Student: A tyrosine sits on a helix at the heart of this site, with valines nearby and arginines around it. The target is a helix-turn-helix transcriptional regulator from an Acidobacteriota bacterium.

Its sequence is: MKHIQDYYAALLGEFEQVVLLSLLRLGNGTFGAAIRRDIQERIGRELPVSVVYVTLTRMEKKGFVKSYVGEPTKKRGGRRRRHYLIDTPGEHALGRSYRALRRMSEGLEDRLALL

The starting minibinder, 76 residues long, is: MNYEKLKKIAKKLFEKDPEFVEKFVKEQAGDDVDVDTLLDMFRDEESAEEFLGELLQYAAKNKKYDLIEFFFKEAQ

A model of the two together, with the target as the first chain:
């Protein structure tokens, strides 16, 4: 077994999982405003702008995502925007977190559907 | 408004009313995020404009009209 600290360091926070799922849905090269809109639409509540960008920045520092500044477009008044993509360590961390929850839910599906 | 000007305005708003801006940052991004860290997060014009817009809306909701007037003076 790996060190317990390595195991816990590999687990994603709940909102980190939500953001990475949004990145998978939208595809690589999406941007913070699109990620925020996707999450708000699916969760049904407004999100502060800062929580999305703080989370993306922290995940980039952990190696879970990468980013680059895209070329300005005339639709945005020539403004630059930062684009994000999920990186391989982020994909692996997301997969581990998703499978852990699914495995803990085995045998409870009928009960969970009634809640 | 270009990125450098937006960042300077955010810093001046923090200097003008540090307790209020810290309250905003903690409510938006959590207790473990300080203002300097948050300012580093907006590294493009779009995110910086969105942050300032939300800060001004928060100031208006909290009747911080002097802070709003200061913003417009600095933004010209």
């Amino acid at each position: 077994m790996k060190h317990i600290q390595d195991y816990y360091a590999a687990l994603l926070g709940e909102f980190e999982q939500v953001v990475l799922l949004s990145l998978l849905r939208l595809g690589n090269g999406t941007f913070g405003a699109a990620i925020r809109r996707d999450i708000q639409e699916r969760i049904g509540r407004e999100l502060p702008v800062s929580v999305v960008y703080v989370t993306l920045t922290r995940m980039e520092k952990k190696g879970f995502v990468k980013s680059y500044v895209g070329e300005p477009t005339k639709k945005r008044g020539g403004r630059r925007r930062r684009h994000y993509l999920i990186d391989t360590p982020g994909e692996h961390a997301l997969g581990r977190s998703y499978r852990a929850l699914r495995r803990m839910s085995e045998g409870l599906e009928d009960r969970l559907a009634l809640l | 408004m270009n990125y450098e000007k937006l960042k300077k305005i955010a810093k001046k708003l923090f200097e003008k009313d540090p307790e209020f801006v810290e309250k905003f940052v903690k409510e938006q991004a959590g207790d473990d995020v300080d203002v300097d860290t948050l300012l580093d997060m907006f590294r493009d014009e779009e995110s910086a404009e969105e942050f300032l817009g939300e800060l001004l809306q928060y100031a208006a909701k909290n009747k911080k009209y002097d802070l709003i007037e200061f913003f417009f003076k600095e933004a010209q």

What kind of evidence do we have?

Tutor: Every structure and outcome here is computed, and none rests on a binding measurement. Each design makes replacements in the binder and is compared with the baseline, the best design so far.

Student: What comes of Y to F at position 3 with Q to K at position 28?

Tutor: The design scores below the baseline. Binder Q28, in helix 2, lies against target P48 and S50 and hydrogen-bonds to S50, while binder Y3 has no steady contact. The variant cannot be placed confidently. Losing the glutamine may matter, but the pair leaves the cause open.

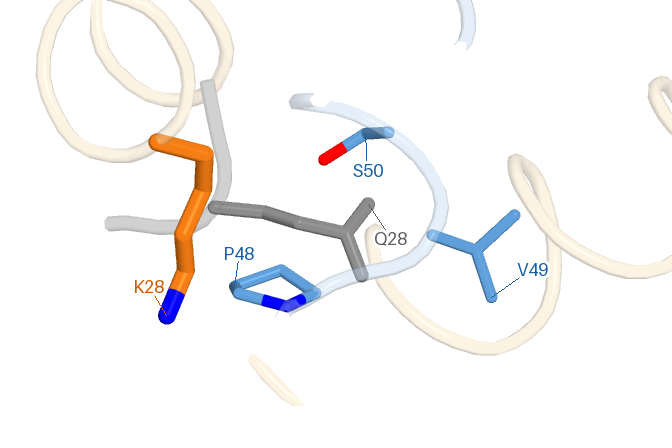
Q to K at position 28 near target P48, V49 and S50, with the old side chain gray, the new one orange and target residues blue. Throughout, dashed lines are the polar contacts of just the one model drawn; a bond that most other predictions lack is treated as absent in the text.

Student: And R to M at position 43?

Tutor: That is predicted to improve binding and becomes the baseline. This loop arginine rests against target R82, whereas methionine meets target V69 and R81. Removing a positive charge among arginines plausibly helps. The pose also shifts: binder A29 and V33 reach target V54, though salt bridges to target R79 and R81 are lost.

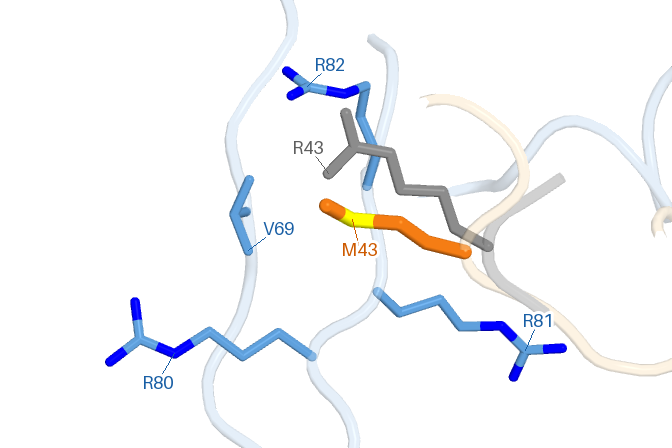
R to M at position 43 near target V69, R81 and R82, with the old binder laid onto the new pose.

Student: What about F to V at position 42?

Tutor: It outperforms the baseline in silico and is kept. The loop phenylalanine touches target V49 and Y53, and valine retains only Y53. However, binder L38 gains contact with target S50, and binder M43 with target R82, so the smaller side chain may let its neighbours settle in.

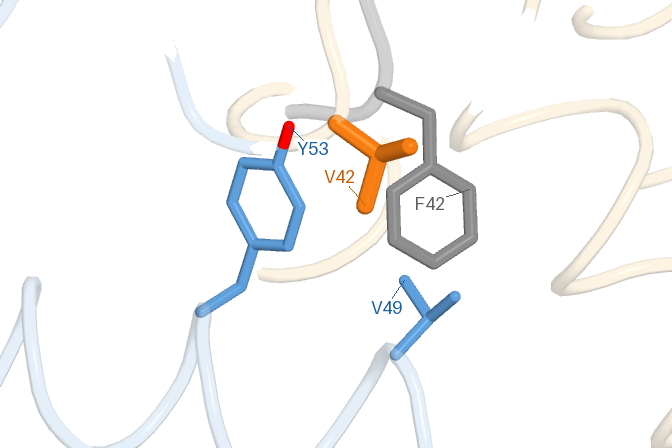
F to V at position 42 beside target V49 and Y53.

Student: Suppose we combine D to N at position 40 with M to I at position 41.

Tutor: The calculation favors the pair, and both carry forward. In binder helix 3, D40 only grazes target R82, while asparagine hydrogen-bonds to it and leans on target Y53. In the loop, methionine's contacts with target R82 and Y84 give way to isoleucine's with V49 and Y53. Closer packing around the tyrosine may outweigh losses such as binder D32's salt bridge to target R58, but neither replacement can take the credit alone.

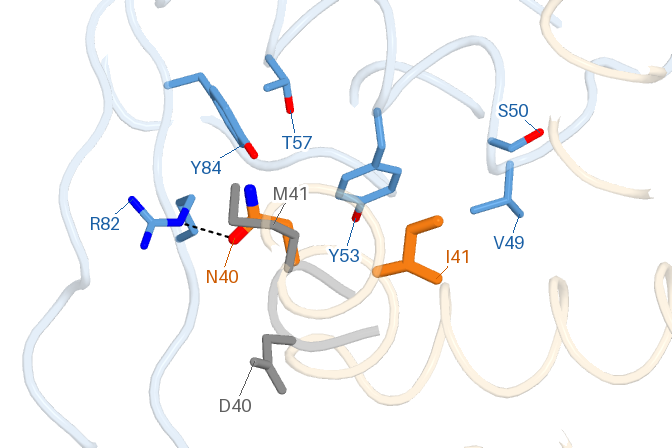
D to N at position 40 and M to I at position 41 near target V49, Y53, R82 and Y84, with the old binder laid onto the new pose.

Student: How does A to F at position 29 fare?

Tutor: It scores far below the baseline. This helix 2 alanine nestles against target V51 and V54, and phenylalanine yields no reliable pose. The ring probably needs more room than the valines leave.

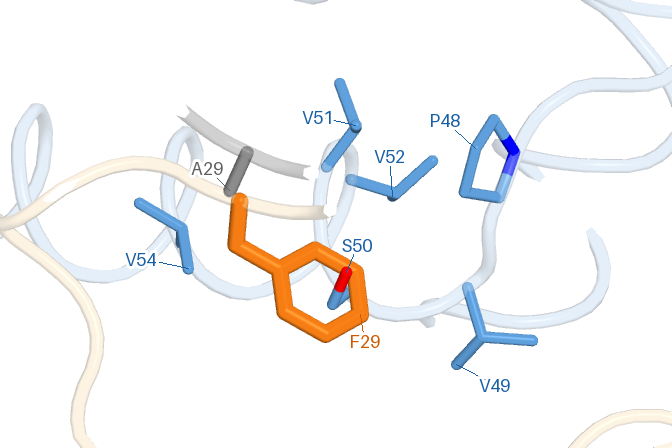
A to F at position 29 near target S50, V51 and V54, with the variant laid onto the earlier pose.

Student: And Q to G at position 28 with E to L at position 54?

Tutor: The calculation strongly disfavors them. Binder E54, in helix 4, forms a salt bridge with target R36, touches P48 and V49, and hydrogen-bonds to the V49 backbone. Leucine cannot make those polar bonds, nor can glycine supply the glutamine's bond to target S50. The resulting pose is uncertain, and either loss could be responsible.

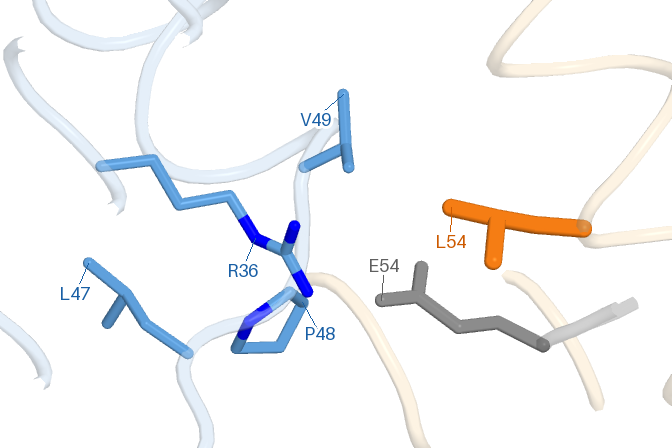
E to L at position 54 near target R36, P48 and V49.

Student: What if Q to G at position 28 comes with D to S at position 44?

Tutor: That design is far inferior by the score. Glycine merely brushes target S50 and V51, without the glutamine's packing or hydrogen bond. In the binder loop, D44 pairs with target R81, whereas serine only skims R79 and R80. Both changes plausibly cost something, despite the return of binder D32's salt bridge to target R58.

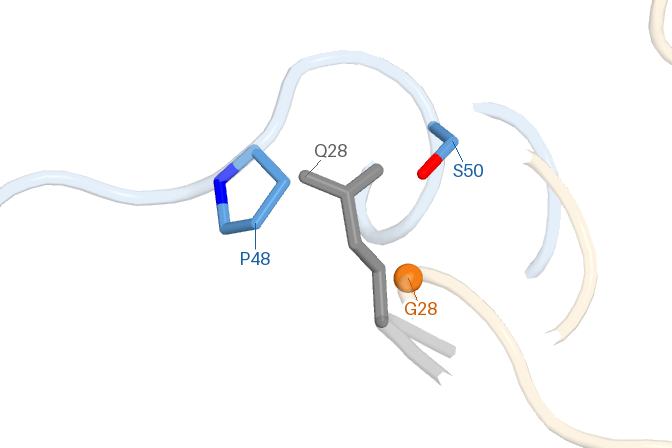
Q to G at position 28 beside target P48 and S50.

Student: What does I to F at position 41 do?

Tutor: It is predicted to impair binding greatly. Isoleucine covers target V49 and Y53, but phenylalanine lies against R82 instead, and binder E54 loses touch with target P48. Shape seems to matter here, since both side chains are hydrophobic.

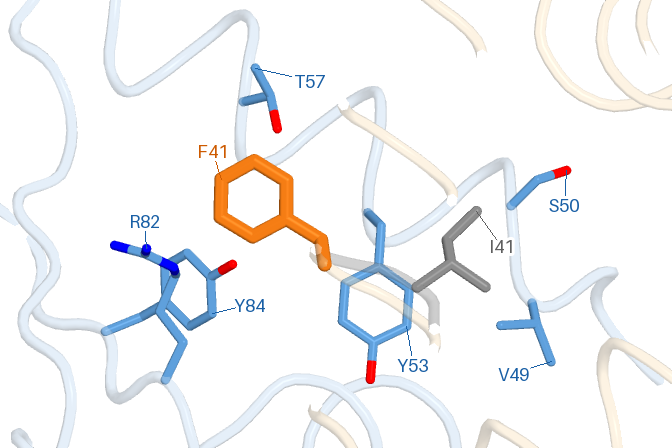
I to F at position 41 near target V49, Y53 and R82.

Student: And N to Y at position 40?

Tutor: It scores about level with the baseline, so asparagine stays. Tyrosine keeps contact with target Y53 and rests against R82 instead of hydrogen-bonding to it, perhaps an even trade.

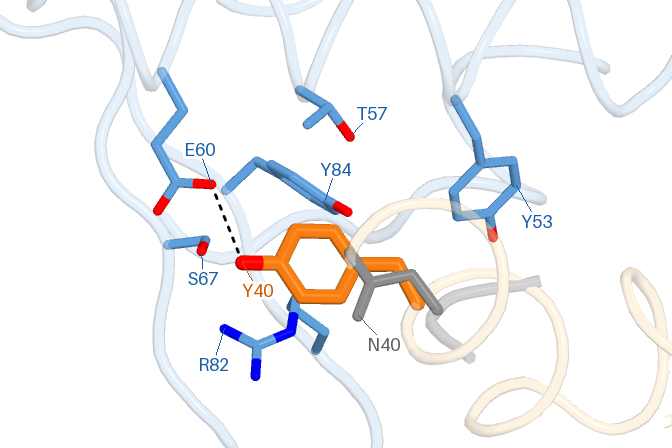
N to Y at position 40 near target Y53, T57 and R82.

Student: How about E to T at position 46?

Tutor: The calculation has no real preference, and glutamate remains. Both residues touch target A33 from helix 4, but threonine lacks the salt bridge to R37. That bridge may add little, or a new contact between binder M43 and target V69 may offset its loss.

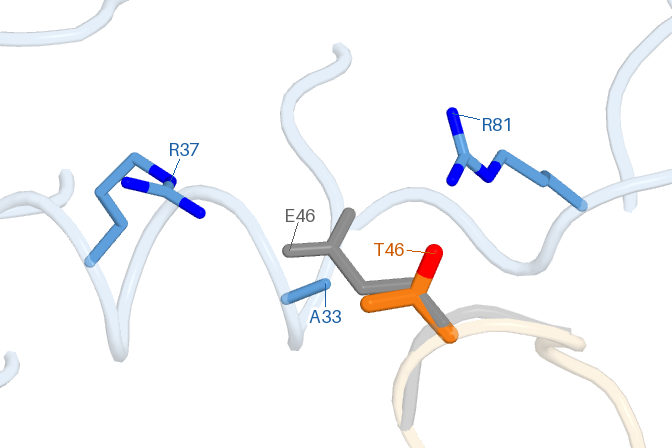
E to T at position 46 near target A33, R37 and R81.

Student: What follows from A to Q at position 29 with E to D at position 54?

Tutor: The design underperforms in silico by a wide margin, and it has no dependable pose. Glutamine may crowd target V51 and V54, where alanine fits. Aspartate keeps the charge but may be too short to reach target R36 and the V49 backbone as glutamate does. These effects cannot be separated here.

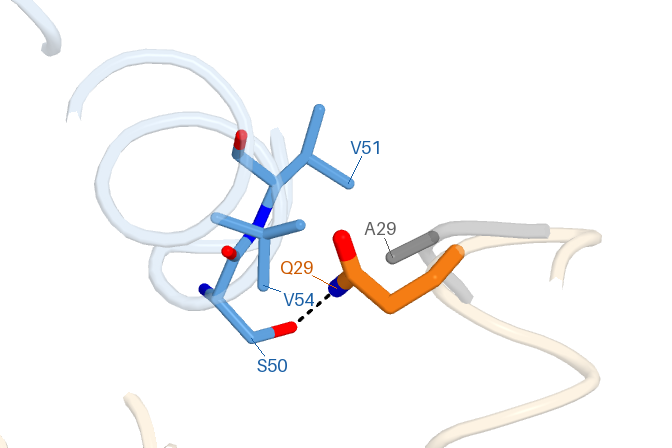
A to Q at position 29 beside target S50, V51 and V54.

Student: And E to I at position 50?

Tutor: It scores above the baseline and takes its place. This helix 4 glutamate forms a salt bridge with target R36, while isoleucine lies against both R36 and V49. Arginine has a nonpolar stem, and covering it along with the valine may be worth more than an exposed charge pair. The binder loop adjusts too, with V42, M43 and D44 meeting target V69, Y53 and F31 respectively, although binder E54 loses its packing against target V49.

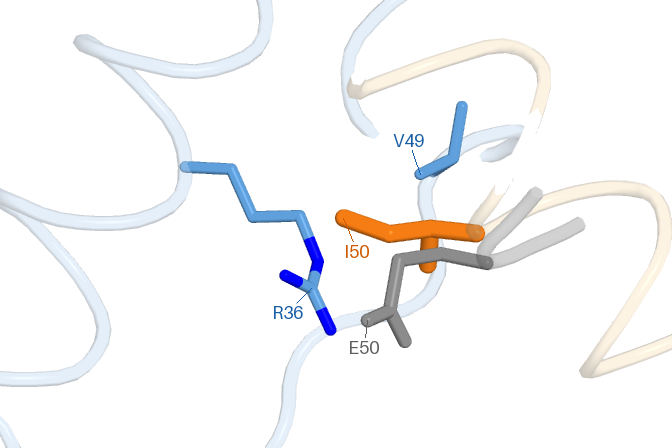
E to I at position 50 beside target R36 and V49.

Student: What happens with N to S at position 2?

Tutor: It is heavily disfavored by the calculation. Neither residue steadily touches the target from this loop, so the contacts do not explain the result.

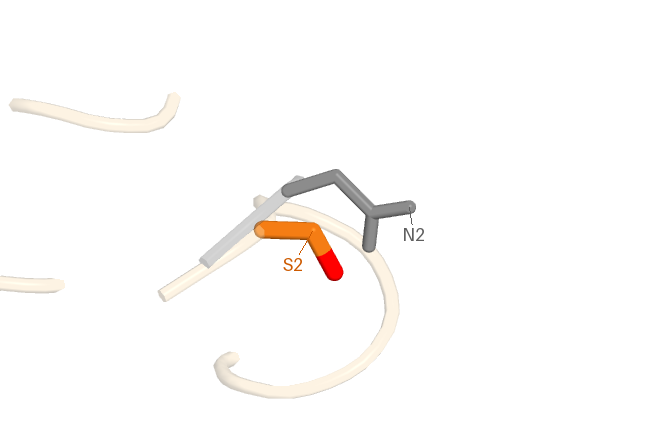
N to S at position 2, with no target residue close enough to draw.

Student: And D to E at position 36?

Tutor: Predicted binding is essentially unchanged, and the baseline stands. Both acids stay off the interface in helix 3, and an added contact between binder M43 and target V49 brings no evident benefit.

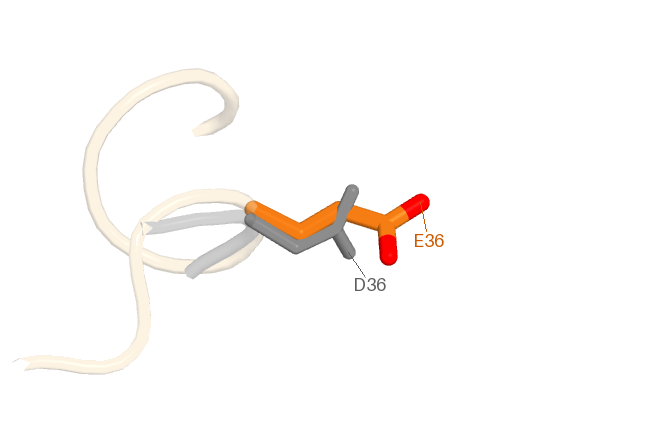
D to E at position 36, with no target residue nearby.

Student: How does Q to E at position 57 compare?

Tutor: It roughly ties with the baseline and is not adopted. Neither side chain engages the target from this part of helix 4, so the added charge apparently finds no arginine partner there.

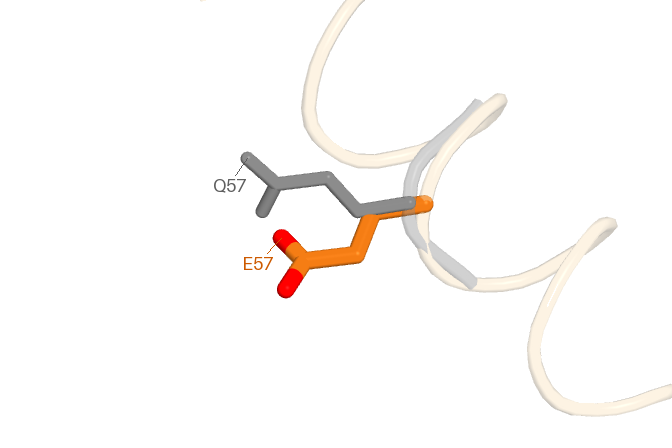
Q to E at position 57, with no target residue in view.

Student: What about A to L at position 48?

Tutor: That is inferior by the score. Neither residue makes steady target contact, so the interface offers no explanation. Leucine might disturb how helix 4 packs within the binder, but that is a guess.

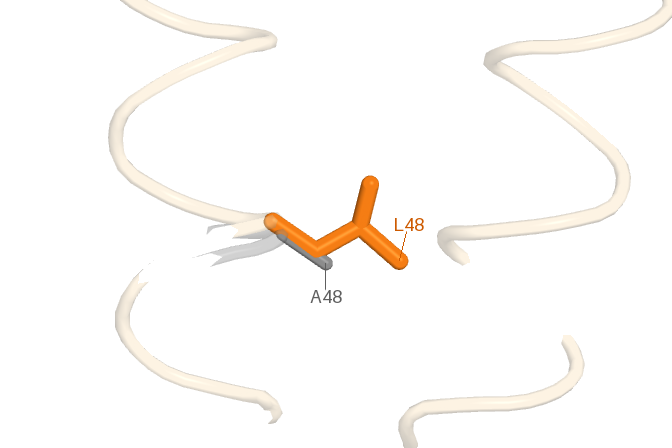
A to L at position 48, with no target residue within drawing range.

Student: And F to L at position 70?

Tutor: The two designs perform alike in silico, so phenylalanine is retained. This helix 5 position has no lasting contact with the target in either.

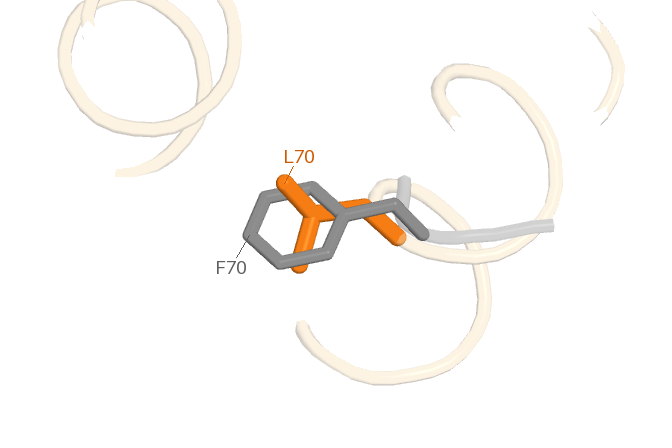
F to L at position 70, with no target residue close by.

Student: What does E to L at position 54 do by itself?

Tutor: It is predicted to impair binding severely. In this baseline, binder E54 hydrogen-bonds to the backbone of target V49, and with leucine no confident placement emerges. Because the replacement stands alone, it suggests that this bond is an anchor that a nonpolar side chain cannot provide.

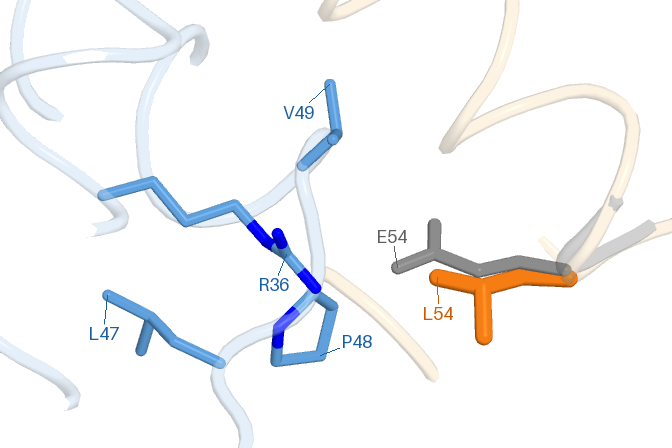
E to L at position 54 near target R36, P48 and V49, with the variant laid onto the earlier pose.

Student: And A to V at position 29 with E to N at position 45?

Tutor: The pair underperforms the baseline in silico. Valine touches target S50, V51 and V54, just as alanine does. In helix 4, asparagine stays against target R79 but gives up the glutamate's salt bridge. Binder V42 also moves from target V69 to Y53, which binder M43 no longer touches. Extra bulk, lost charge or both could be the cause.

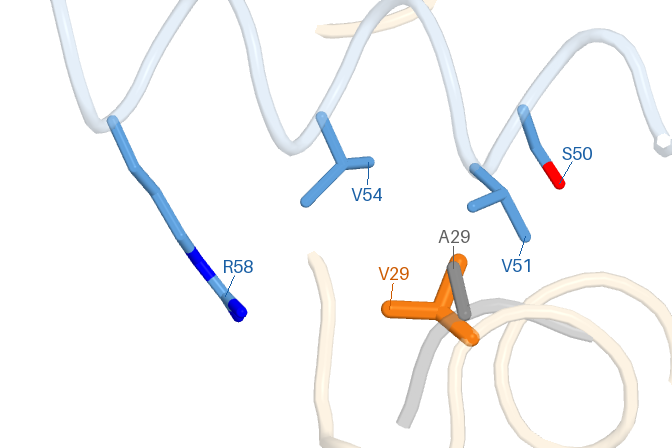
A to V at position 29 near target S50, V51, V54 and R58.

Student: Which design is best overall?

Tutor: The one with D to N at position 40, M to I at position 41, F to V at position 42, R to M at position 43 and E to I at position 50. It scores far above the start, and its predicted interface is confident.

Its sequence is: MNYEKLKKIAKKLFEKDPEFVEKFVKEQAGDDVDVDTLLNIVMDEESAEIFLGELLQYAAKNKKYDLIEFFFKEAQ

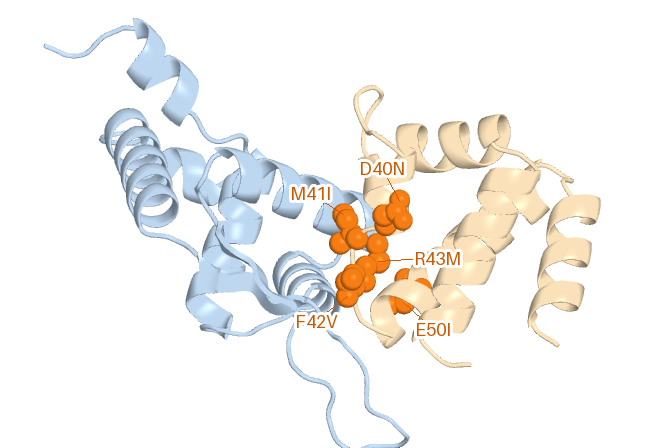
The whole final complex, with the target pale blue, the binder pale orange and the side chains that differ from the start as orange spheres.

Student: So what does this target want from a binder?

Tutor: The predictions favor nonaromatic, hydrophobic side chains over target V49, Y53 and V69, supplied by binder I41, V42, M43 and I50. Binder F51 adds packing on target V49, and the binder loop's backbone hydrogen-bonds to target R82.

Around that patch, they favor binder E54 for the target's V49 backbone and a small residue at position 29 against target V51 and V54. Binder Q28, D44 and E45 look worth keeping, though each is replaced only alongside another position. Binder positions 40 and 46 tolerate tyrosine and threonine respectively.

The predictions argue against phenylalanine at binder positions 29, 41 and 42, arginine at 43 and leucine at 54. They also suggest judging each acid separately, even on an arginine-rich surface: position 50 does better with isoleucine, while position 54, one helical turn away, does best with its glutamate.